The target is an archaeal riboflavin kinase: MWSHSSVLYNPHEIQVLKHLAMDGAMEDFIPVSSGELGRELGLSQQTASRRILDLLDKGLIQRELGARRQLIRLTEDGMKALQTEYADYVSIFEVRDRVSLRGTVVSGLGEGRYYIEQNGYREQFRRLLDMDPFVGTLNIRLAGEDRGKVQLLRRSTGIPMRGFTQGSRTFGAVKAFNALLGDIRCAVVMPQRSHHMDTIEIISEHQLRKLLDIHDGDVVELHVILRTPI

The starting binder was this nanobody: QVQLVESGGGLVQAGGSLRLSCAASGSTVSNSVTGWYRQAPGKQRELVAAILKDGSTYYADSVKGRFTISRDNAKNTVYLQMNSLKPGDTAVYYCNLIEKVRGLLVFYWGQGTQVTVSS

Modelled complex:
């Protein structure tokens, strides 16, 4: 079963991944010499070679053999490691009690509607968010620099909502964040068991697509309010 | 640049009426979602009424049947007719216009006009 505890990366793993990414390994396979990598990072060739093997073993990079040098690219997991590091710096330097997200409106598969209409969640929306939401979600796909902010939300406490059982079906825990789309009050809802998605779901008392004349492909900016620990 | 100028606020007795106006420049109200929001002291700004591009309207439950939003495209102006006013309608009323700029939703605001309803 997938665990959602914090993933801790070795500091030297982040250092090597960052160096490779700055050399272009997020976009393409690049040639890498363990000797040159070692010189750039103040390491022996043997140590640099071992760190490459450690990253391969953890699935953070992928490697192909070239005629003279290995060819290296970051995997999705390697990019996610850097995005998590980026989210920490965003927390340090930007707004501590809120975050701005920009994303593109996409169609959902109706899954959000199914969950929002369940009484077990609706009672919690009324009690914890003071919200009686329109039955449906607005889905936005985050891109570029804002993808790392999904990890920031996942690491944040938010407003926890308990799972429940209704009939023979079990519904999972969810966390929510108060948010504003413009000055329109809404909320982000995130299942505790996340799948590696770059999409977030938004609820509101209003049918946002109709009220704001929103269509697939439109770009929206969302201001999410984080709970600050006291 | 888009500018919104509200007018028509003031002091009125409960049960009375006021008509708010919002003159827009730099954008066209007929091609935009426009509306009225209000903010009472210590409360969050809330949507009161909106008029969509197609002319359809939205009203908050607290004002349905009492308030009417309309627009005059020739004057590039949006109106809020407020009837049967209650002390709970006391707030600063803001005009709003929503425009898409290169696919991004952008919200424009007026300076606000005070409405005070005495008992």
């Amino acid at each position: 079963m997938w665990s959602h505890s914090s993933v801790l990366y070795n500091p030297h793993e982040i250092q090597v991944l960052k160096h490779l990414a700055m050399d272009g390994a997020m976009e393409d396979f690049i040639p890498v010499s363990s000797g040159e990598l070692g010189r750039e990072l103040g390491l022996s060739q043997q140590t640099a070679s071992r760190r490459i093997l450690d990253l391969l073993d953890k699935g953070l990079i992928q490697r192909e053999l070239g005629a003279r040098r290995q060819l290296i690219r970051l995997t999705e997991d390697g990019m996610k490691a850097l995005q998590t590091e980026y989210a920490d710096y965003v927390s340090i330097f930007e707004v501590r009690d809120r975050v701005s997200l920009r994303g593109t409106v996409v169609s959902g598969l109706g899954e959000g509607r199914y969950y929002i209409e369940q009484n077990g969640y609706r009672e919690q929306f009324r009690r914890l968010l003071d919200m009686d939401p329109f039955v449906g979600t607005l889905n936005i796909r985050l891109a570029g620099e804002d993808r790392g902010k999904v990890q920031l939300l996942r690491r944040s406490t938010g407003i926890p909502m308990r799972g429940f059982t209704q009939g023979s079906r079990t519904f999972g825990a969810v966390k929510a964040f108060n948010a504003l789309l413009g000055d329109i009050r809404c909320a982000v809802v995130m299942p505790q068991r996340s799948h590696h998605m770059d999409t977030i779901e938004i609820i509101s008392e209003h049918q946002l697509r109709k009220l704001l004349d929103i269509h697939d492909g439109d770009v929206v900016e969302l201001h999410v309010i984080l709970r600050t620990p006291i | 640049q888009v500018q919104l100028v509200e007018s028509g606020g003031g002091l009125v007795q409960a049960g009375g009426s006021l008509r708010l106006s919002c003159a827009a420049s730099g954008s066209t109200v007929s091609n935009s979602v426009t509306g009225w929001y209000r903010q009472a002291p210590g409360k969050q700004r809330e949507l009161v009424a909106a008029i969509l591009k197609d002319g359809s309207t939205y009203y908050a439950d607290s004002v349905k049947g009492r308030f009417t939003i309309s627009r005059d495209n020739a004057k590039n102006t949006v109106y809020l007719q407020m009837n049967s006013l209650k002390p709970g309608d006391t707030a600063v009323y803001y005009c709003n216009l929503i425009e898409k700029v290169r696919g991004l939703l952008v919200f424009y605001w007026g300076q606000g006009t005070q409405v005070t309803v005495s008992s």

The site centred on target residues K210 to V220, where hydrophobic side chains lie among aspartates, with L181 to I184 alongside. Numbering is sequential along each chain and follows no antibody scheme. All structures and outcomes here were predicted rather than measured, and real binding may differ.

## Mutant 1: position 33

The edit was V to T at position 33 in CDR1, where valine only grazed target L211, L212 and D213. The mutant was predicted to engage the target about as tightly as the starting design, which remained the current lead.

Threonine packed against target L211 and hydrogen-bonded to its backbone. Losses elsewhere, including the salt bridge from binder R45 to target D183, may have cancelled that gain.

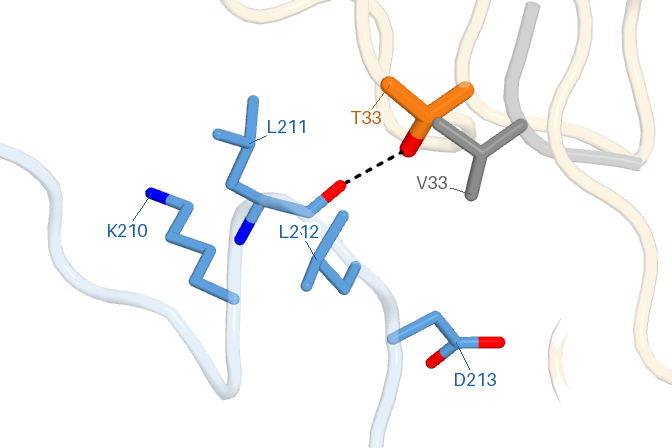
V to T at position 33 beside target K210 to D213, with the old side chain gray, the new one orange and target residues blue. In every panel, a dashed line is a polar contact in that particular model; the description keeps to bonds found in a majority of the models.

## Mutant 2: position 107

F to G at position 107 removed a CDR3 ring that rested on target L181, G182 and L212. Predicted binding was far looser, and the edit was dropped.

The complex could not be modelled with confidence, so there were no new contacts to read. Presumably glycine left that hydrophobic patch uncovered.

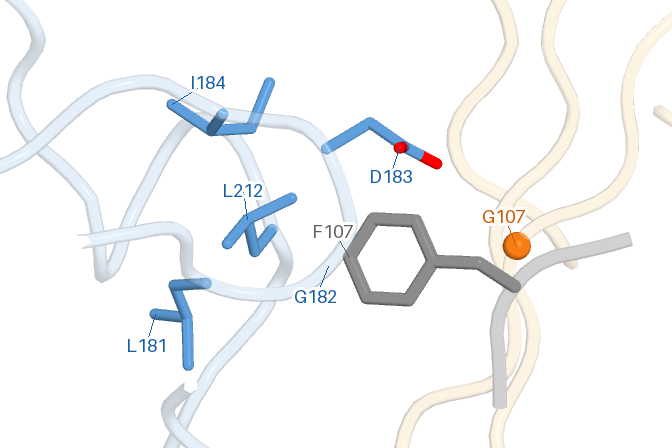
F to G at position 107, with target L181 to I184 and L212.

## Mutant 3: position 107

F to L at position 107 put an aliphatic side chain in place of the same ring over target L181, G182 and L212. This mutant showed a loss in computed affinity, so phenylalanine stayed.

Again no reliable binding geometry emerged. The milder penalty than with glycine suggests that hydrophobic bulk helps, but that the ring's size or flat shape matters too.

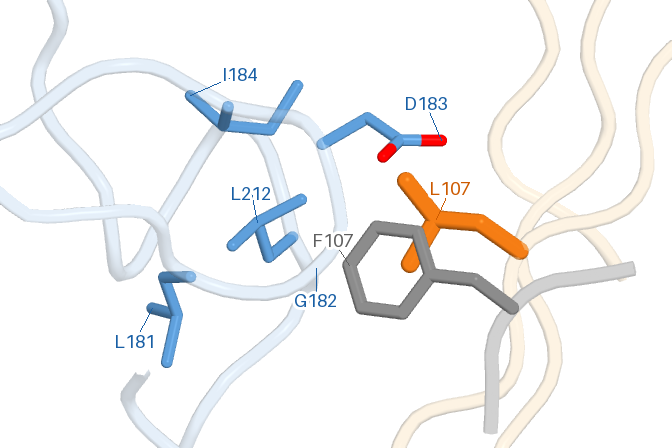
F to L at position 107, with target L181 to I184 and L212.

## Mutant 4: position 103

G to R at position 103 changed a CDR3 residue whose backbone hydrogen-bonded to that of target V219. The modelled interaction benefited, and this became the current lead.

Arginine kept that bond, formed a salt bridge with target D218 and hydrogen-bonded to the backbone of target D216 and G217. A long, positive side chain probably suits this acidic turn because it can reach both carboxylates and carbonyls.

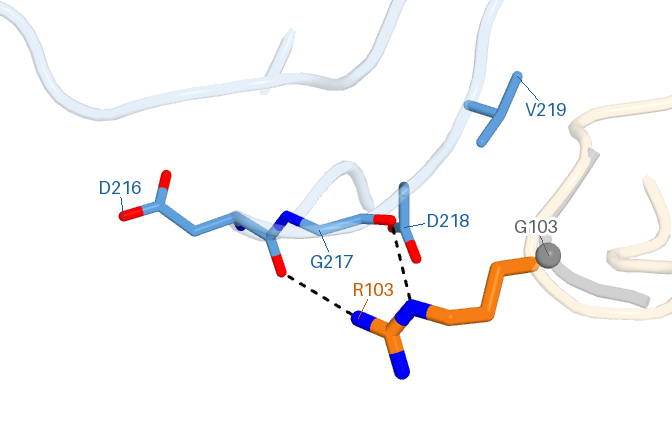
G to R at position 103, with target D216 to V219.

## Mutant 5: positions 53 and 104

K to V at position 53 in CDR2 came with L to E at position 104 in CDR3. The lysine had paired with target D213, and the leucine had lain against target R102 and V219. Predicted binding was enhanced, and both edits joined the current lead.

Valine packed against target D213, while glutamate formed a salt bridge with target R102 and still touched V219. Binder V33, Y37 and L47 also gained packing. The new charge pair is a plausible contributor, but neither edit was tested alone.

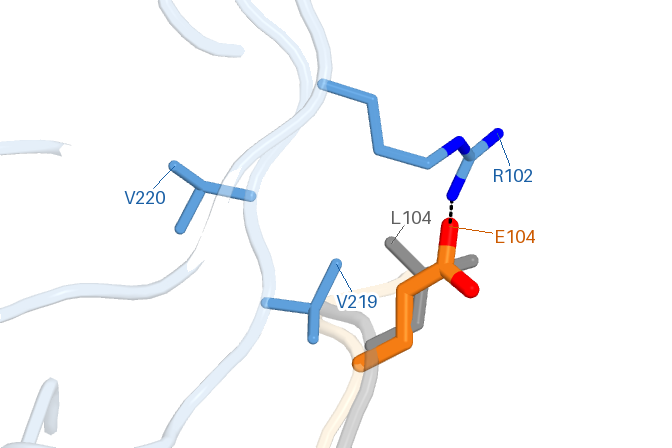
L to E at position 104, with target R102, V219 and V220.

## Mutant 6: positions 33 and 103

V to T at position 33 was combined with R to G at position 103. The valine now rested on target L212, and the arginine engaged target D216 to V219. With these edits in the current lead, modelled binding weakened, and neither was kept.

Threonine again bonded to the backbone of target L211, while glycine retained only the backbone bond to target V219. Given the earlier single edits, losing arginine was the likelier cause.

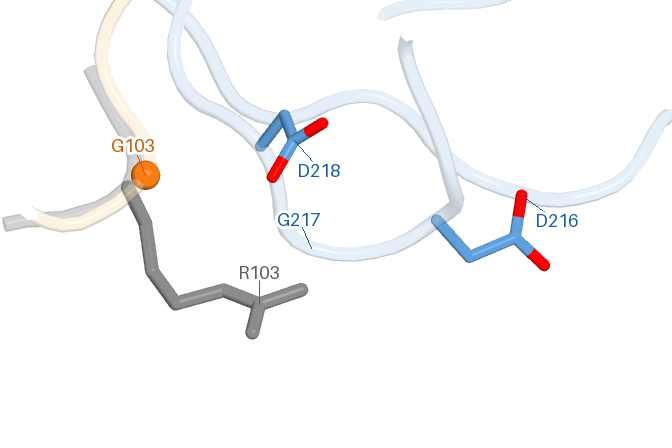
R to G at position 103, with target D216, G217 and D218.

## Mutant 7: position 56

S to D at position 56 replaced a CDR2 serine that just brushed target K210. The resulting binder was expected to hold the target about as tightly as the current lead, and was not adopted.

Aspartate made a salt bridge with that lysine. At an interface edge, such a pair may barely repay the cost of shedding water.

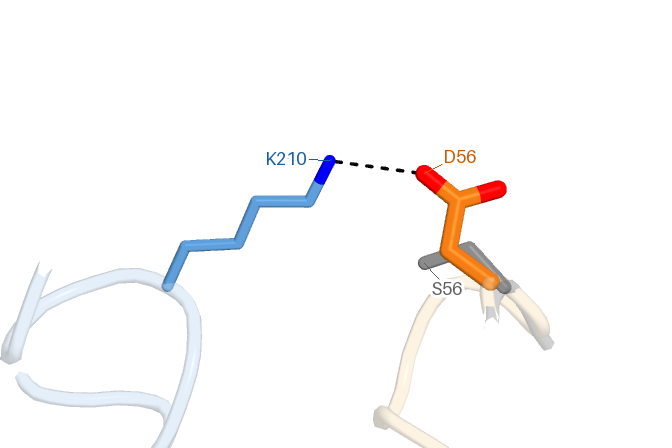
S to D at position 56, with target K210.

## Mutant 8: positions 52 and 105

L to M at position 52 in CDR2 accompanied L to F at position 105 in CDR3. Binder L52 had touched target K210 and L211. Binder L105 had packed against target I214, D218 and V220, with a backbone bond to V219. The mutant was predicted to bind more loosely, and both leucines stayed.

Methionine kept the same partners. Phenylalanine added target L212 but lost the backbone bond, while binder F107 lost target L212 and binder Y37 and L47 lost target I184. Crowding by the new ring could explain this, although the two edits were not separated.

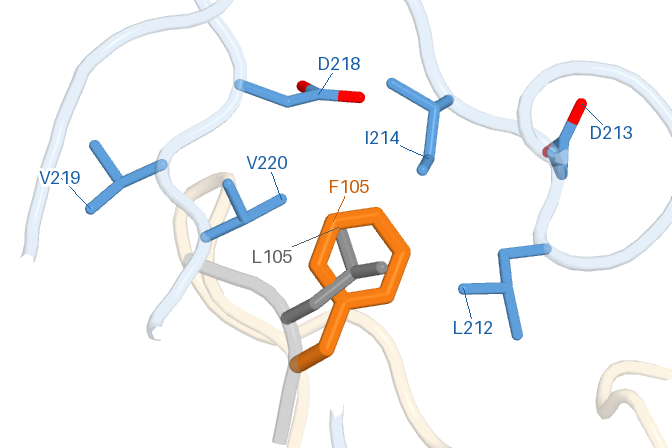
L to F at position 105, with target L212 to I214 and D218 to V220.

## Mutant 9: position 56

S to Q at position 56 lengthened the side chain that skimmed target K210. Computed affinity showed essentially no change, so serine remained.

Glutamine hydrogen-bonded to the lysine. As with aspartate, a polar contact here seemed to be worth little.

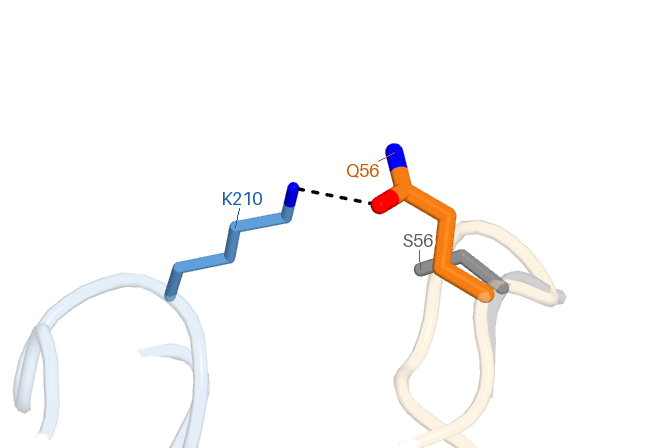
S to Q at position 56, with target K210.

## Mutant 10: position 52

L to F at position 52 enlarged the residue lying against target K210 and L211. The predicted interaction suffered badly, and the edit was discarded.

The ring touched the same residues, but binder V33, L47 and V53 lost their packing against target L212, I184 and D213, respectively. It probably propped the surfaces apart.

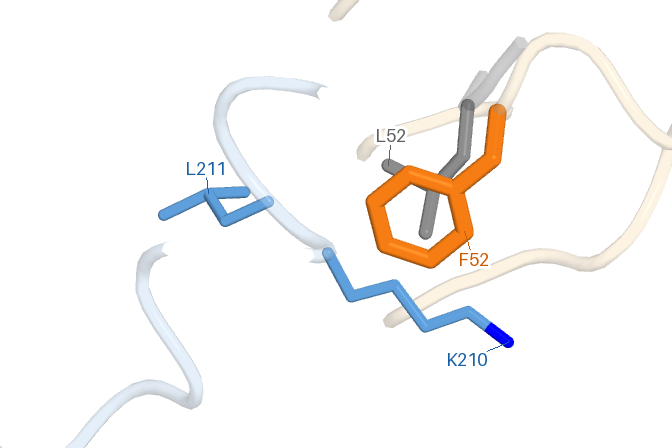
L to F at position 52, with target K210 and L211.

## Mutant 11: position 98

I to A at position 98 trimmed a CDR3 residue in marginal contact with target L212. Modelled binding was enhanced, and this became the current lead.

Alanine also scarcely reached that leucine, so the contacts do not explain the gain.

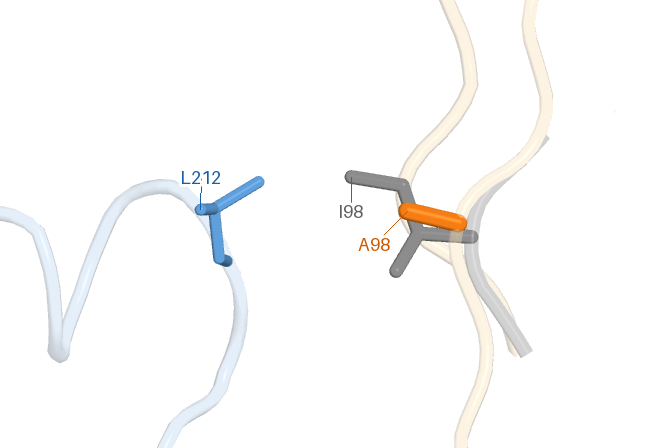
I to A at position 98, with target L212.

## Mutant 12: position 100

K to L at position 100 replaced a CDR3 lysine that formed salt bridges with target D213 and D218 and bonded to the D213 backbone. Introducing it weakened predicted binding, and lysine stayed.

Leucine kept only the packing against target D218. The positive charge was probably what suited this spot between two aspartates.

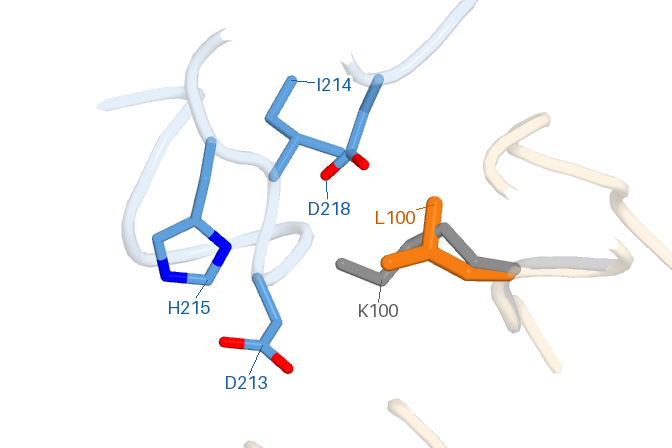
K to L at position 100, with target D213 to H215 and D218.

## Mutant 13: positions 33 and 100

V to T at position 33 was paired with K to L at position 100. The valine had touched target L212, and the lysine had bridged target D213 and D218. This binder was predicted to engage less tightly than the current lead, and was set aside.

Threonine made its usual backbone bond to target L211, which apparently could not make up for the salt bridges that leucine gave up.

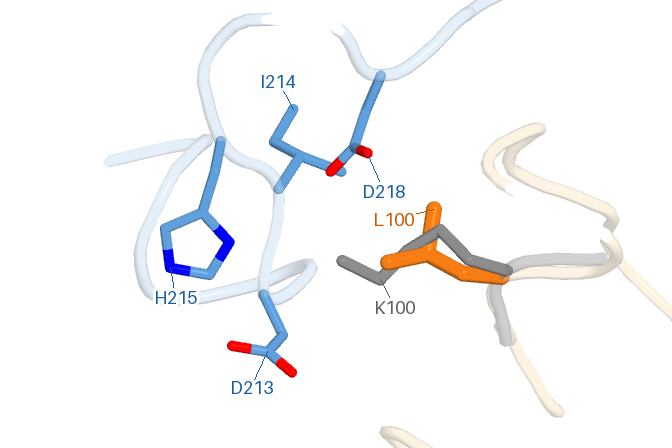
K to L at position 100 in the double mutant, with target D213 to H215 and D218.

## Mutant 14: position 56

S to D at position 56 was tried again, now with binder A98 present and the serine still hardly reaching target K210. Predicted binding was much like that of the current lead, which was retained.

The salt bridge to the lysine returned, again perhaps offset by the cost of displacing water.

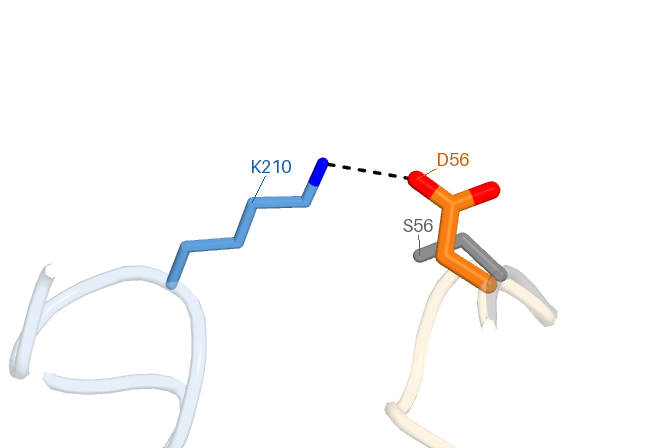
S to D at position 56, with target K210.

## The final design and what the target favors

The best design overall was mutant 11: QVQLVESGGGLVQAGGSLRLSCAASGSTVSNSVTGWYRQAPGKQRELVAAILVDGSTYYADSVKGRFTISRDNAKNTVYLQMNSLKPGDTAVYYCNLAEKVRRELVFYWGQGTQVTVSS

It carried K to V at position 53, I to A at position 98, G to R at position 103 and L to E at position 104. Its interface was modelled confidently, and its predicted binding was far better than the starting design's.

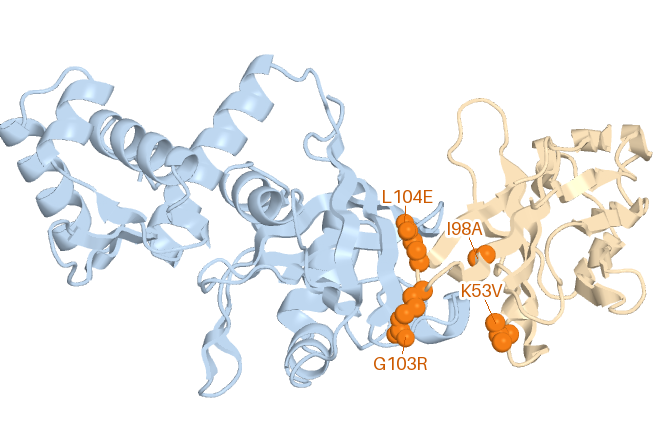
The final complex, with the target pale blue, the binder pale orange and side chains that differ from the start as orange spheres.

The predictions favor a CDR3 that pairs its backbone with target V219 and presents positive side chains at binder positions 100 and 103 to the acidic stretch from target D213 to D218. They also favor phenylalanine at 107 over target L181 and L212, leucine at 52 and probably 105, and, for unclear reasons, alanine at 98. Binder V53 and E104, the latter facing target R102, are supported only as a pair. Framework residues Y37, R45 and W109 met target D183 but were never varied.

The predictions argue against shrinking binder position 107, removing the charge at 100 or 103, or putting a bulky ring at 52. Extra polar contacts from positions 33 and 56 formed readily but brought no clear predicted gain.